The target was a DUF2383 domain-containing protein from Clostridium.

Target sequence: MYTIIDLIDKLISIEKNSEEGYTIVSENKELSERVRIIAKVFAKKHRRHADKYADIKRKIDLDVNIEIDFFTYDKAAKLIYEFVKLKRTNVVYSNVKDVVDTALRFQKEGLSLLLSIHGLLIKSHADIGTENYKILSDIIAEEKKHIRELEKLKNESA

Starting nanobody, numbered sequentially along the chain: QVQLQESGGGLVQAGGSLRLSCAASGNTFSINAMGWYRQAPGKEREFVASIFSNGRTSYADSVKGRFTISRDNAKNTVYLQMNSLKPEDTAVYYCAVRVPGSSNLPPGTIYWGQGTQVTVSS

Predicted starting complex, target first:
Amino acid sequence: MYTIIDLIDKLISIEKNSEEGYTIVSENKELSERVRIIAKVFAKKHRRHADKYADIKRKIDLDVNIEIDFFTYDKAAKLIYEFVKLKRTNVVYSNVKDVVDTALRFQKEGLSLLLSIHGLLIKSHADIGTENYKILSDIIAEEKKHIRELEKLKNESA
Amino acid sequence: QVQLQESGGGLVQAGGSLRLSCAASGNTFSINAMGWYRQAPGKEREFVASIFSNGRTSYADSVKGRFTISRDNAKNTVYLQMNSLKPEDTAVYYCAVRVPGSSNLPPGTIYWGQGTQVTVSS
Repeated sequence: MYTIIDLIDKLISIEKNSEEGYTIVSENKELSERVRIIAKVFAKKHRRHADKYADIKRKIDLDVNIEIDFFTYDKAAKLIYEFVKLKRTNVVYSNVKDVVDTALRFQKEGLSLLLSIHGLLIKSHADIGTENYKILSDIIAEEKKHIRELEKLKNESA
Repeated sequence: QVQLQESGGGLVQAGGSLRLSCAASGNTFSINAMGWYRQAPGKEREFVASIFSNGRTSYADSVKGRFTISRDNAKNTVYLQMNSLKPEDTAVYYCAVRVPGSSNLPPGTIYWGQGTQVTVSS
């Protein structure tokens, strides 16, 4: 049986992997203090998103949980799997520009994934009023805001 | 590695009934779900019904109460009984089966039949 719970668990894993990646950067003493501080901020943001996804999962009423047909589920799962397979190499973390550019690229890819999953799960207008839709929409809005801040940082540093 | 053969489509008057069959052959051991999807001209393929290896069934709202999915495990065959047919049910009906992936996060593999035409006249 396939449900939104399984997809949320996958999203939590993505956020935790991102947190771990930035934590490693924040603790790398061969990098400047400014790079390490920015990475620490990014790690905390991913932790906050993982906690928000966990809260959504805990609040789901299993009696009214929306089941997902197996073709739609596998389309969402394939998007997540391909996103996770993308290697996040540690090649471009030598300065603030590298960290911001890499974070911006990964945030845009993550937003695209969230938008694609969001679109796969909305079957009718009634789904727009659900708590799960609202929470996912709030997370998407926050991700867009983060991208705007990263773009500002990139432009001001150019 | 899984082959699917649908049968049972055809032309029927509104209010009539049809029974679709789909036989799976090949490496069928790992199939954990079987189902039916349909595609009308100019529309996206849409879910109709599914049955899981544990016997659980699921239906699209548009067919609930009118369609019944069942399976014969000995024959690796899934059936769709379609009652009270409407012109809106006109579509190519595709059998689909799912084989799960081998790790914690992979998608499964979906195998599709060639489709069988169902036409419901008023």

All structures and effects on binding described here came from computational prediction, not from laboratory measurement.

In the first trial, with p.Arg98His and p.Leu105Met in the nanobody's CDR3, predicted binding came out stronger than for the starting design. Arg98 had hydrogen-bonded to target Tyr2, rested against target Phe70 and formed a salt bridge with target Asp74. The more compact histidine kept all three partners, with a hydrogen bond replacing the salt bridge. Met105 retained leucine's contact with target Lys10 and also reached target Ile80. Either substitution could have supplied the gain, and both were carried forward in the incumbent, the best design so far.

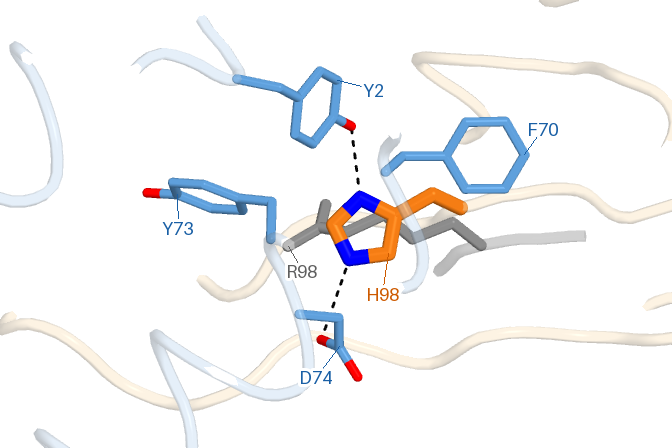
The p.Arg98His substitution, with the old side chain gray, the new one orange, and target Tyr2, Phe70, Tyr73 and Asp74 blue. Each close-up shows one of several predicted models, with close polar atoms joined by dashes; only those that persist from model to model count as bonds in the text.

In the second trial, p.Pro100Arg in CDR3 seemed to leave predicted affinity far lower than the incumbent's. Proline had only grazed target Tyr2, and arginine merely brushed target Met1 and Tyr2, so the contacts did not explain the drop. Pro100 stayed.

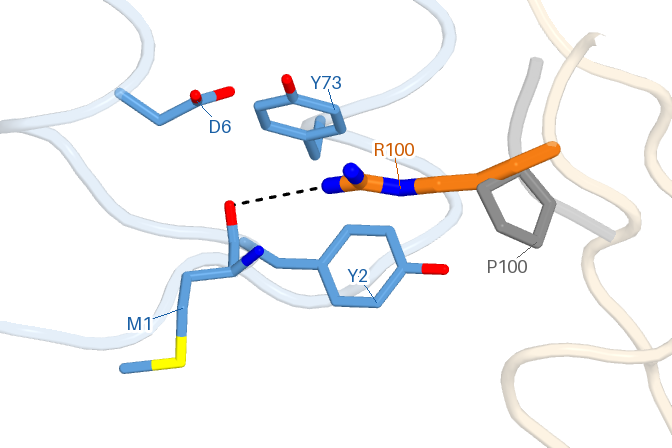
The p.Pro100Arg substitution beside target Met1, Tyr2, Asp6 and Tyr73.

The likely effect of p.Asn32Ser in CDR1 was that modelled binding became neither stronger nor weaker. Both side chains hydrogen-bonded to target Tyr2, suggesting that either small polar residue could do the job. The incumbent kept Asn32.

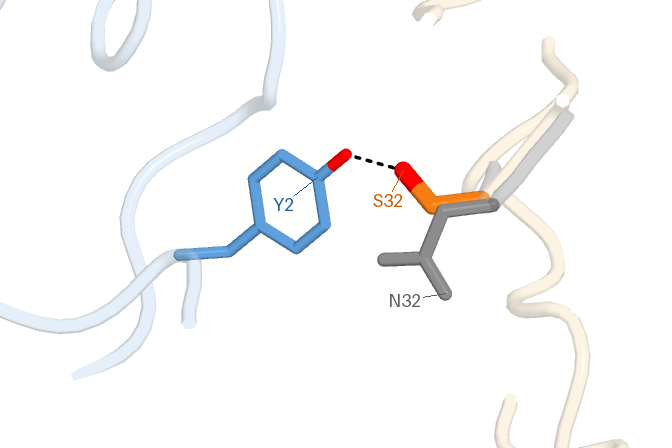
The p.Asn32Ser substitution beside target Tyr2.

Given p.Ser58Asn in CDR2 and p.Gly108Ser in CDR3, affinity was expected to decrease. Ser58 had hydrogen-bonded to target Glu67, whereas asparagine only leaned on it and bonded to target Asn65. Gly108 had made a backbone hydrogen bond to target Asp74; serine bonded to that aspartate too and added a backbone bond to target Lys78, which lost contact with binder Pro107. The new hydrogen bonds apparently did not repay what was disturbed, and neither substitution was kept.

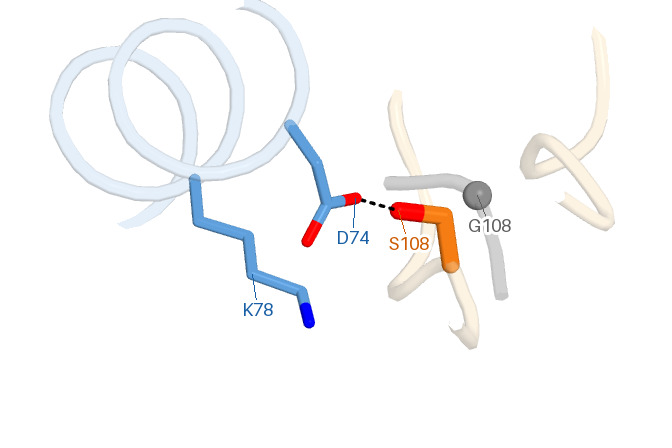
The p.Gly108Ser substitution beside target Asp74 and Lys78.

The fifth trial evaluated p.Gly35Phe in CDR1, and the result was predicted to be a far looser binder than the incumbent. Glycine had lain just within reach of target Phe70, and the variant could not be placed reliably on the target. There was probably no room for an aromatic ring where no side chain had been. Gly35 remained.

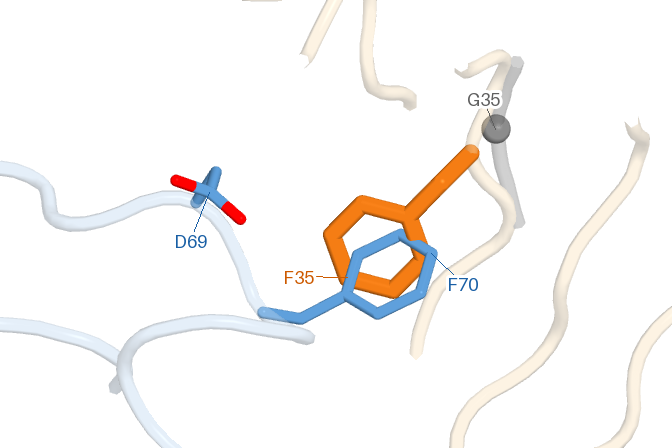
The p.Gly35Phe variant laid onto the incumbent's pose, with target Asp69 and Phe70.

The outcome of p.His98Leu with p.Met105Leu was a large loss of predicted binding. His98 had hydrogen-bonded to target Tyr2 and Asp74, and Met105 had touched target Lys10 and Ile80, but the variant yielded no trustworthy complex. Since Leu105 had been accommodated in the starting design, suspicion fell more on Leu98, whose side chain could form no hydrogen bonds, although this trial did not isolate it. The incumbent stood.

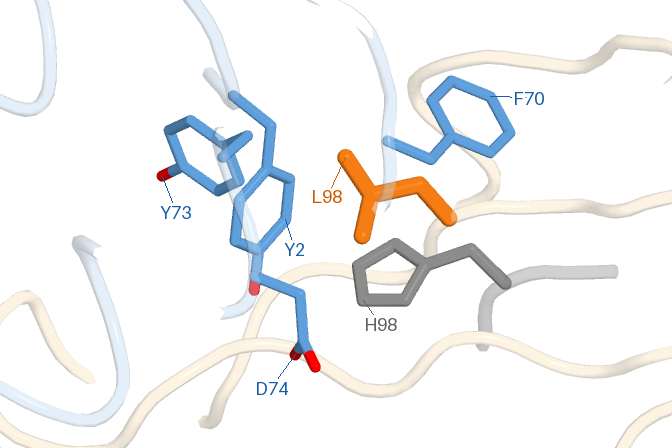
The p.His98Leu substitution among target Tyr2, Phe70, Tyr73 and Asp74.

With p.Ser50Val in CDR2, computed binding came out far weaker than for the incumbent. Serine had sat against target Phe70, and with valine the nanobody's placement became uncertain. A hydrophobic residue might have seemed a natural partner for that ring, but the branched side chain may have crowded it, or the lost hydroxyl may have mattered. Ser50 was retained.

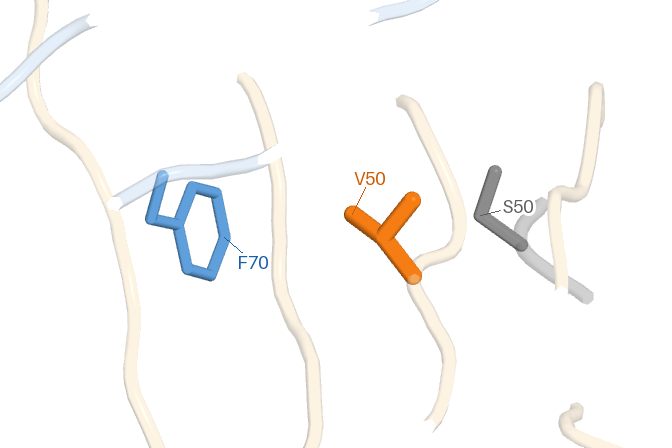
The p.Ser50Val substitution beside target Phe70.

Together, p.Arg56Trp in CDR2 and p.Pro100Leu in CDR3 appeared to leave predicted affinity much lower. In the incumbent, Arg56 had formed a salt bridge with target Glu67, while Pro100 had skimmed target Tyr2. No dependable binding arrangement emerged for the variant. Removing the charge pair, adding a bulky indole or loosening the loop could each have contributed, and both substitutions were dropped.

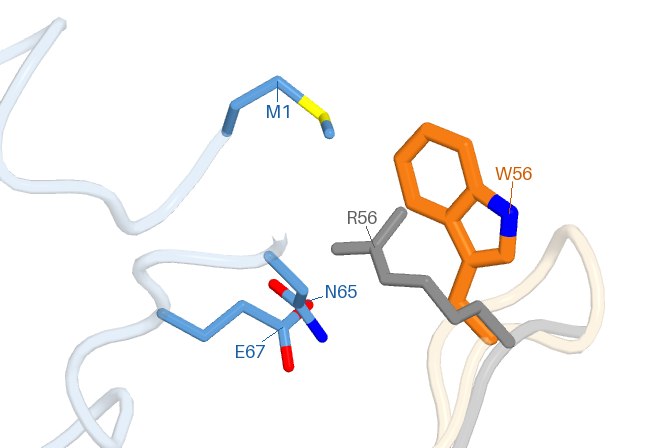
The p.Arg56Trp substitution, with the variant laid onto the incumbent's pose near target Met1, Asn65 and Glu67.

The predicted effect of p.Phe52Tyr in CDR2 and p.Ile110Leu in CDR3 was that binding grew stronger. Phe52 had lain against target Tyr2 and Glu67, whereas tyrosine covered target Met1 and Tyr2. Leu110 kept isoleucine's contacts with target Phe70 and Phe71 but no longer touched target Asp74. Binder His98 also reached target Tyr73, while the binder lost the Arg56 salt bridge, the Met105 contact with target Lys10 and the Gly108 bond to target Asp74. A better fit against the target's nonpolar side chains may have outweighed those losses, though the credit could not be divided. Both substitutions entered the incumbent.

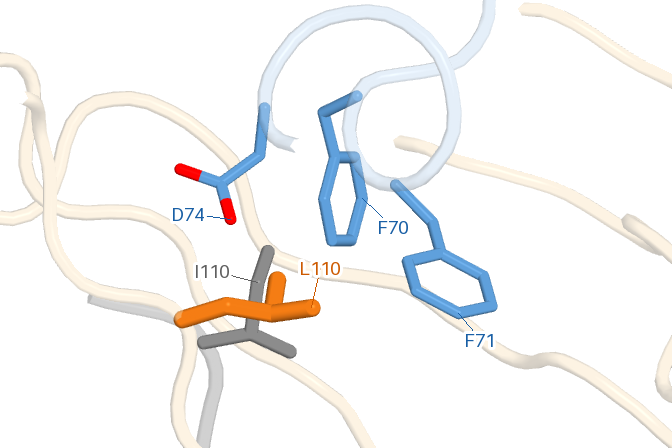
The p.Ile110Leu substitution beside target Phe70, Phe71 and Asp74.

Following p.Pro106Leu in CDR3, affinity was expected to increase. Proline had rested on target Tyr81, yet leucine made only glancing contact with that residue and target Lys10. The new interactions appeared at binder Asn104, which settled against target Lys10, made a backbone hydrogen bond to it and also bonded to target Ser13. Releasing proline's backbone constraint plausibly let the loop meet this helix. The variant became the incumbent.

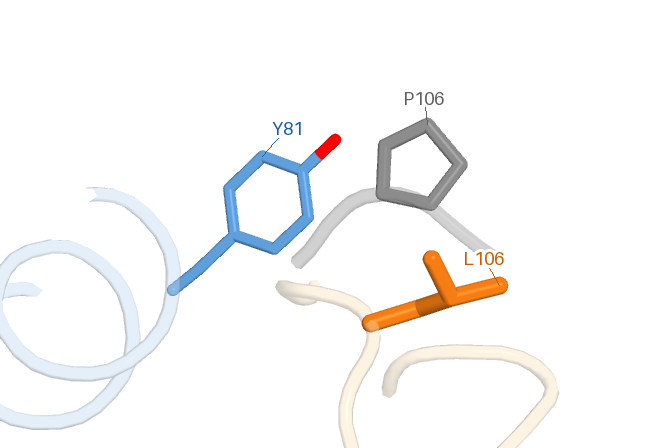
The p.Pro106Leu substitution beside target Tyr81.

The eleventh trial evaluated p.Pro100Arg again, and the result was modelled as about as tight a binder as the incumbent. Where proline had scarcely met target Tyr2, arginine now lay against it and formed a salt bridge with target Asp6. Binder Leu106 and Leu110 also gained contact with target Tyr81 and Asp74, respectively. The cost of ordering and desolvating arginine may have cancelled these additions, and the contrast with the second trial showed how much the surrounding sequence mattered. Pro100 was kept.

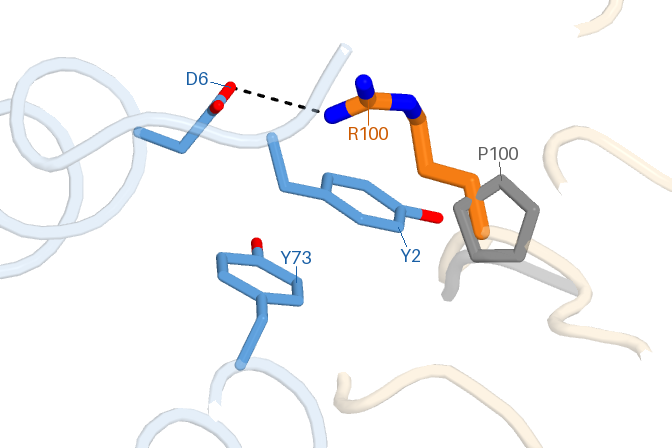
The p.Pro100Arg substitution beside target Tyr2, Asp6 and Tyr73.

The outcome of p.Val97Trp and p.His98Asn in CDR3 was a loss of computed binding. Val97 had lightly touched target Phe70, and tryptophan found no stable partner on the target. Asn98 preserved the bond to target Tyr2 and the contact with target Phe70 but gave up target Tyr73 and Asp74, perhaps because it was too short to span them. Among other shifts, binder Arg45 gained target Phe71, while binder Tyr52 lost target Tyr2. Neither substitution could be blamed alone, and neither was adopted.

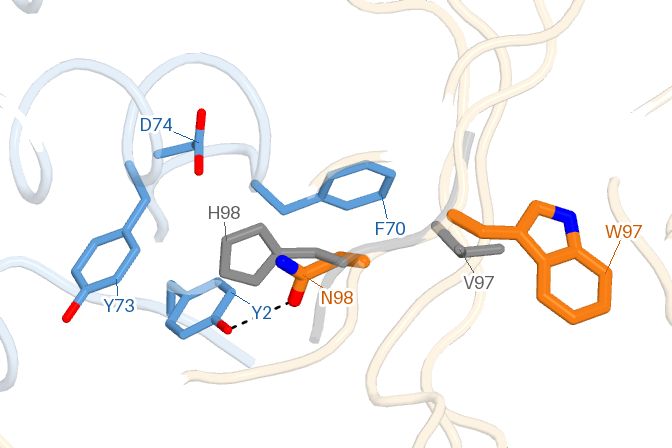
The p.Val97Trp and p.His98Asn substitutions with target Tyr2, Phe70, Tyr73 and Asp74.

With p.Asn104Val in CDR3, predicted binding came out about equal to the incumbent's. Valine gave up the hydrogen bond to target Ser13 but touched target Asp9, and it kept both the packing and the backbone bond with target Lys10. The side-chain hydrogen bond thus seemed dispensable or replaceable by packing. Asn104 stayed.

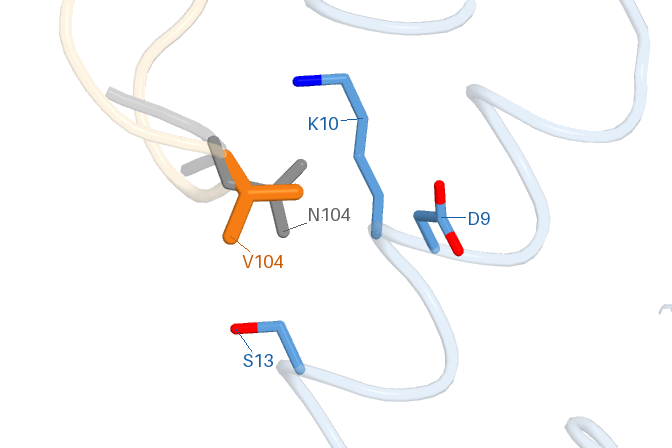
The p.Asn104Val substitution beside target Asp9, Lys10 and Ser13.

The pairing of p.Gly35Arg and p.Val97Asp seemed to leave modelled affinity far lower. Both original residues had bordered target Phe70, and the variant had no convincing position on the target. Burying charges near that ring was probably costly, and arginine, like phenylalanine earlier, may have been too large for binder position 35. The incumbent was unchanged.

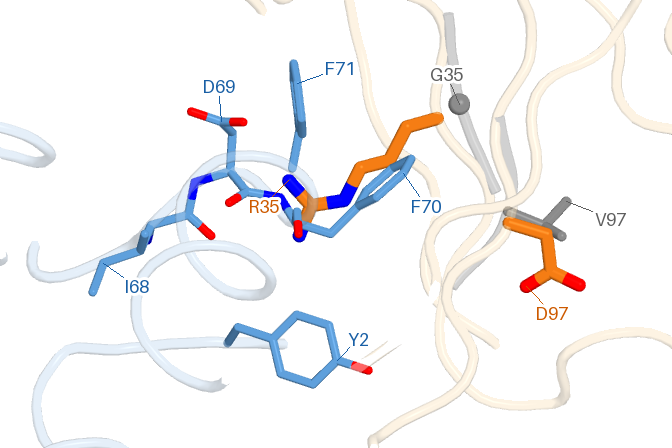
The p.Gly35Arg and p.Val97Asp variant laid onto the incumbent's pose, with target Tyr2, Ile68, Asp69, Phe70 and Phe71.

The fifteenth trial evaluated p.His98Leu with p.Leu110Ile, and the result was predicted to be a looser binder than the incumbent. Leu98 still touched target Tyr2 and Phe70 but lacked histidine's hydrogen bonds and its reach to target Tyr73 and Asp74. Ile110 kept target Phe70 and Phe71 and added target Asp74, while binder Asn104 and Met105 both lost target Ser13. The result fitted a preference for a polar partner to the aspartate, though again two substitutions were involved. Both were discarded.

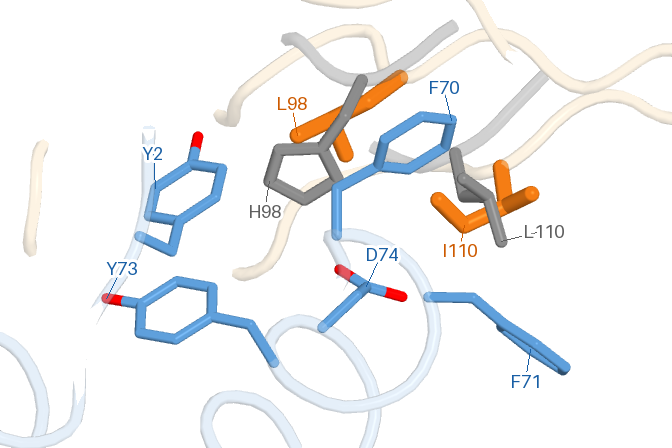
The p.His98Leu and p.Leu110Ile substitutions with target Tyr2, Phe70, Phe71, Tyr73 and Asp74.

The outcome of p.Tyr52Asn with p.Leu110Pro was a large loss of expected binding. Tyr52 had covered target Met1 and Tyr2, and Leu110 had covered target Phe70 and Phe71; the variant's binding geometry could not be established. Both substitutions removed nonpolar surface, and proline may also have distorted the base of CDR3. Neither was carried forward.

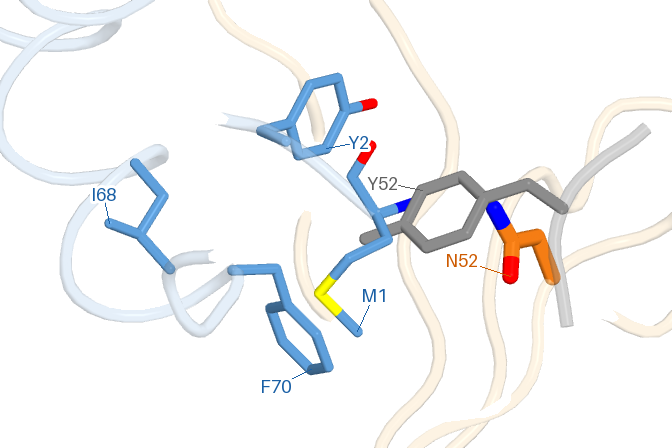
The p.Tyr52Asn substitution with target Met1, Tyr2, Ile68 and Phe70.

With p.Pro107Leu and p.Leu110Phe in CDR3, predicted binding came out far weaker than for the incumbent. Leu107 met target Lys78 and Tyr81 just as proline had, and Phe110 kept target Phe70 and Phe71 while adding target Asp74. Binder Asn104 and Met105 lost their packing against target Lys10 and Ile14, respectively. That hinted at a shifted loop, but the contacts did not account for so large a loss. The incumbent stood.

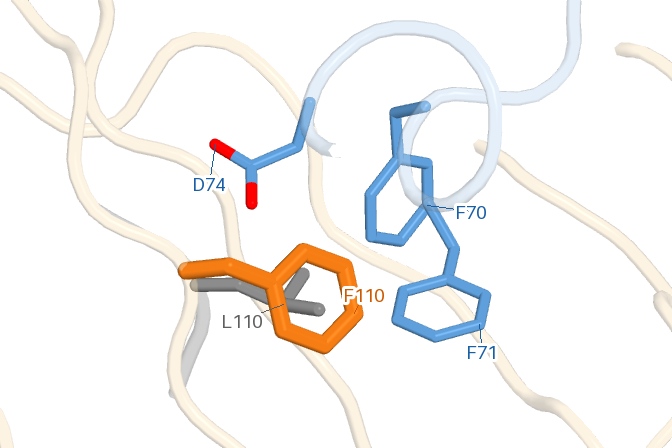
The p.Leu110Phe substitution beside target Phe70, Phe71 and Asp74.

The best design overall came from the tenth trial and carried p.Phe52Tyr, p.Arg98His, p.Leu105Met, p.Pro106Leu and p.Ile110Leu. Its interface was modelled with confidence, and it was predicted to bind far more strongly than the starting nanobody.

Final sequence: QVQLQESGGGLVQAGGSLRLSCAASGNTFSINAMGWYRQAPGKEREFVASIYSNGRTSYADSVKGRFTISRDNAKNTVYLQMNSLKPEDTAVYYCAVHVPGSSNMLPGTLYWGQGTQVTVSS

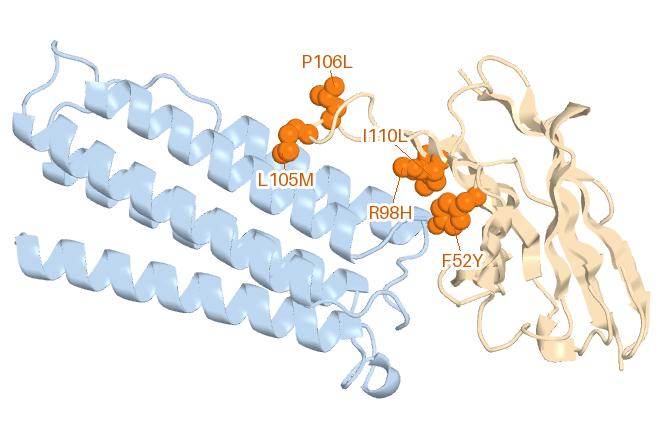
The whole final complex, with the target pale blue, the binder pale orange and the side chains that differ from the start as orange spheres.

The predictions favored a close fit around target Phe70 and Phe71. Small binder residues, Ala33, Gly35, Ser50 and Ala96, bordered the first ring, while binder Tyr37, Leu110 and Trp112 supplied larger nonpolar surfaces for the pair. Binder Tyr37 and Phe47 also met target Asp69, and binder Arg56 and Ser58 met target Met1 and Glu67, respectively. Binder positions 33, 37, 47, 96 and 112 were never varied, so their roles rested on modelled contacts alone.

Around target Tyr2, the favored binder had an aromatic residue at 52, a small hydrogen-bonding residue at 32, and histidine at 98 bridging to target Asp74. Further along CDR3, it had asparagine or valine at 104 against target Lys10, methionine at 105 reaching target Ile14 and Val84, leucine in place of proline at 106, and proline at 107 against target Lys78 and Tyr81.

The predictions disfavored bulk at binder position 35 and valine at 50, and arginine at 100 was at best neutral. On the less direct evidence of paired substitutions, they also argued against new charges beside target Phe70 and, in the binder, against asparagine at 52, tryptophan at 56, leucine or asparagine at 98, and proline or phenylalanine at 110.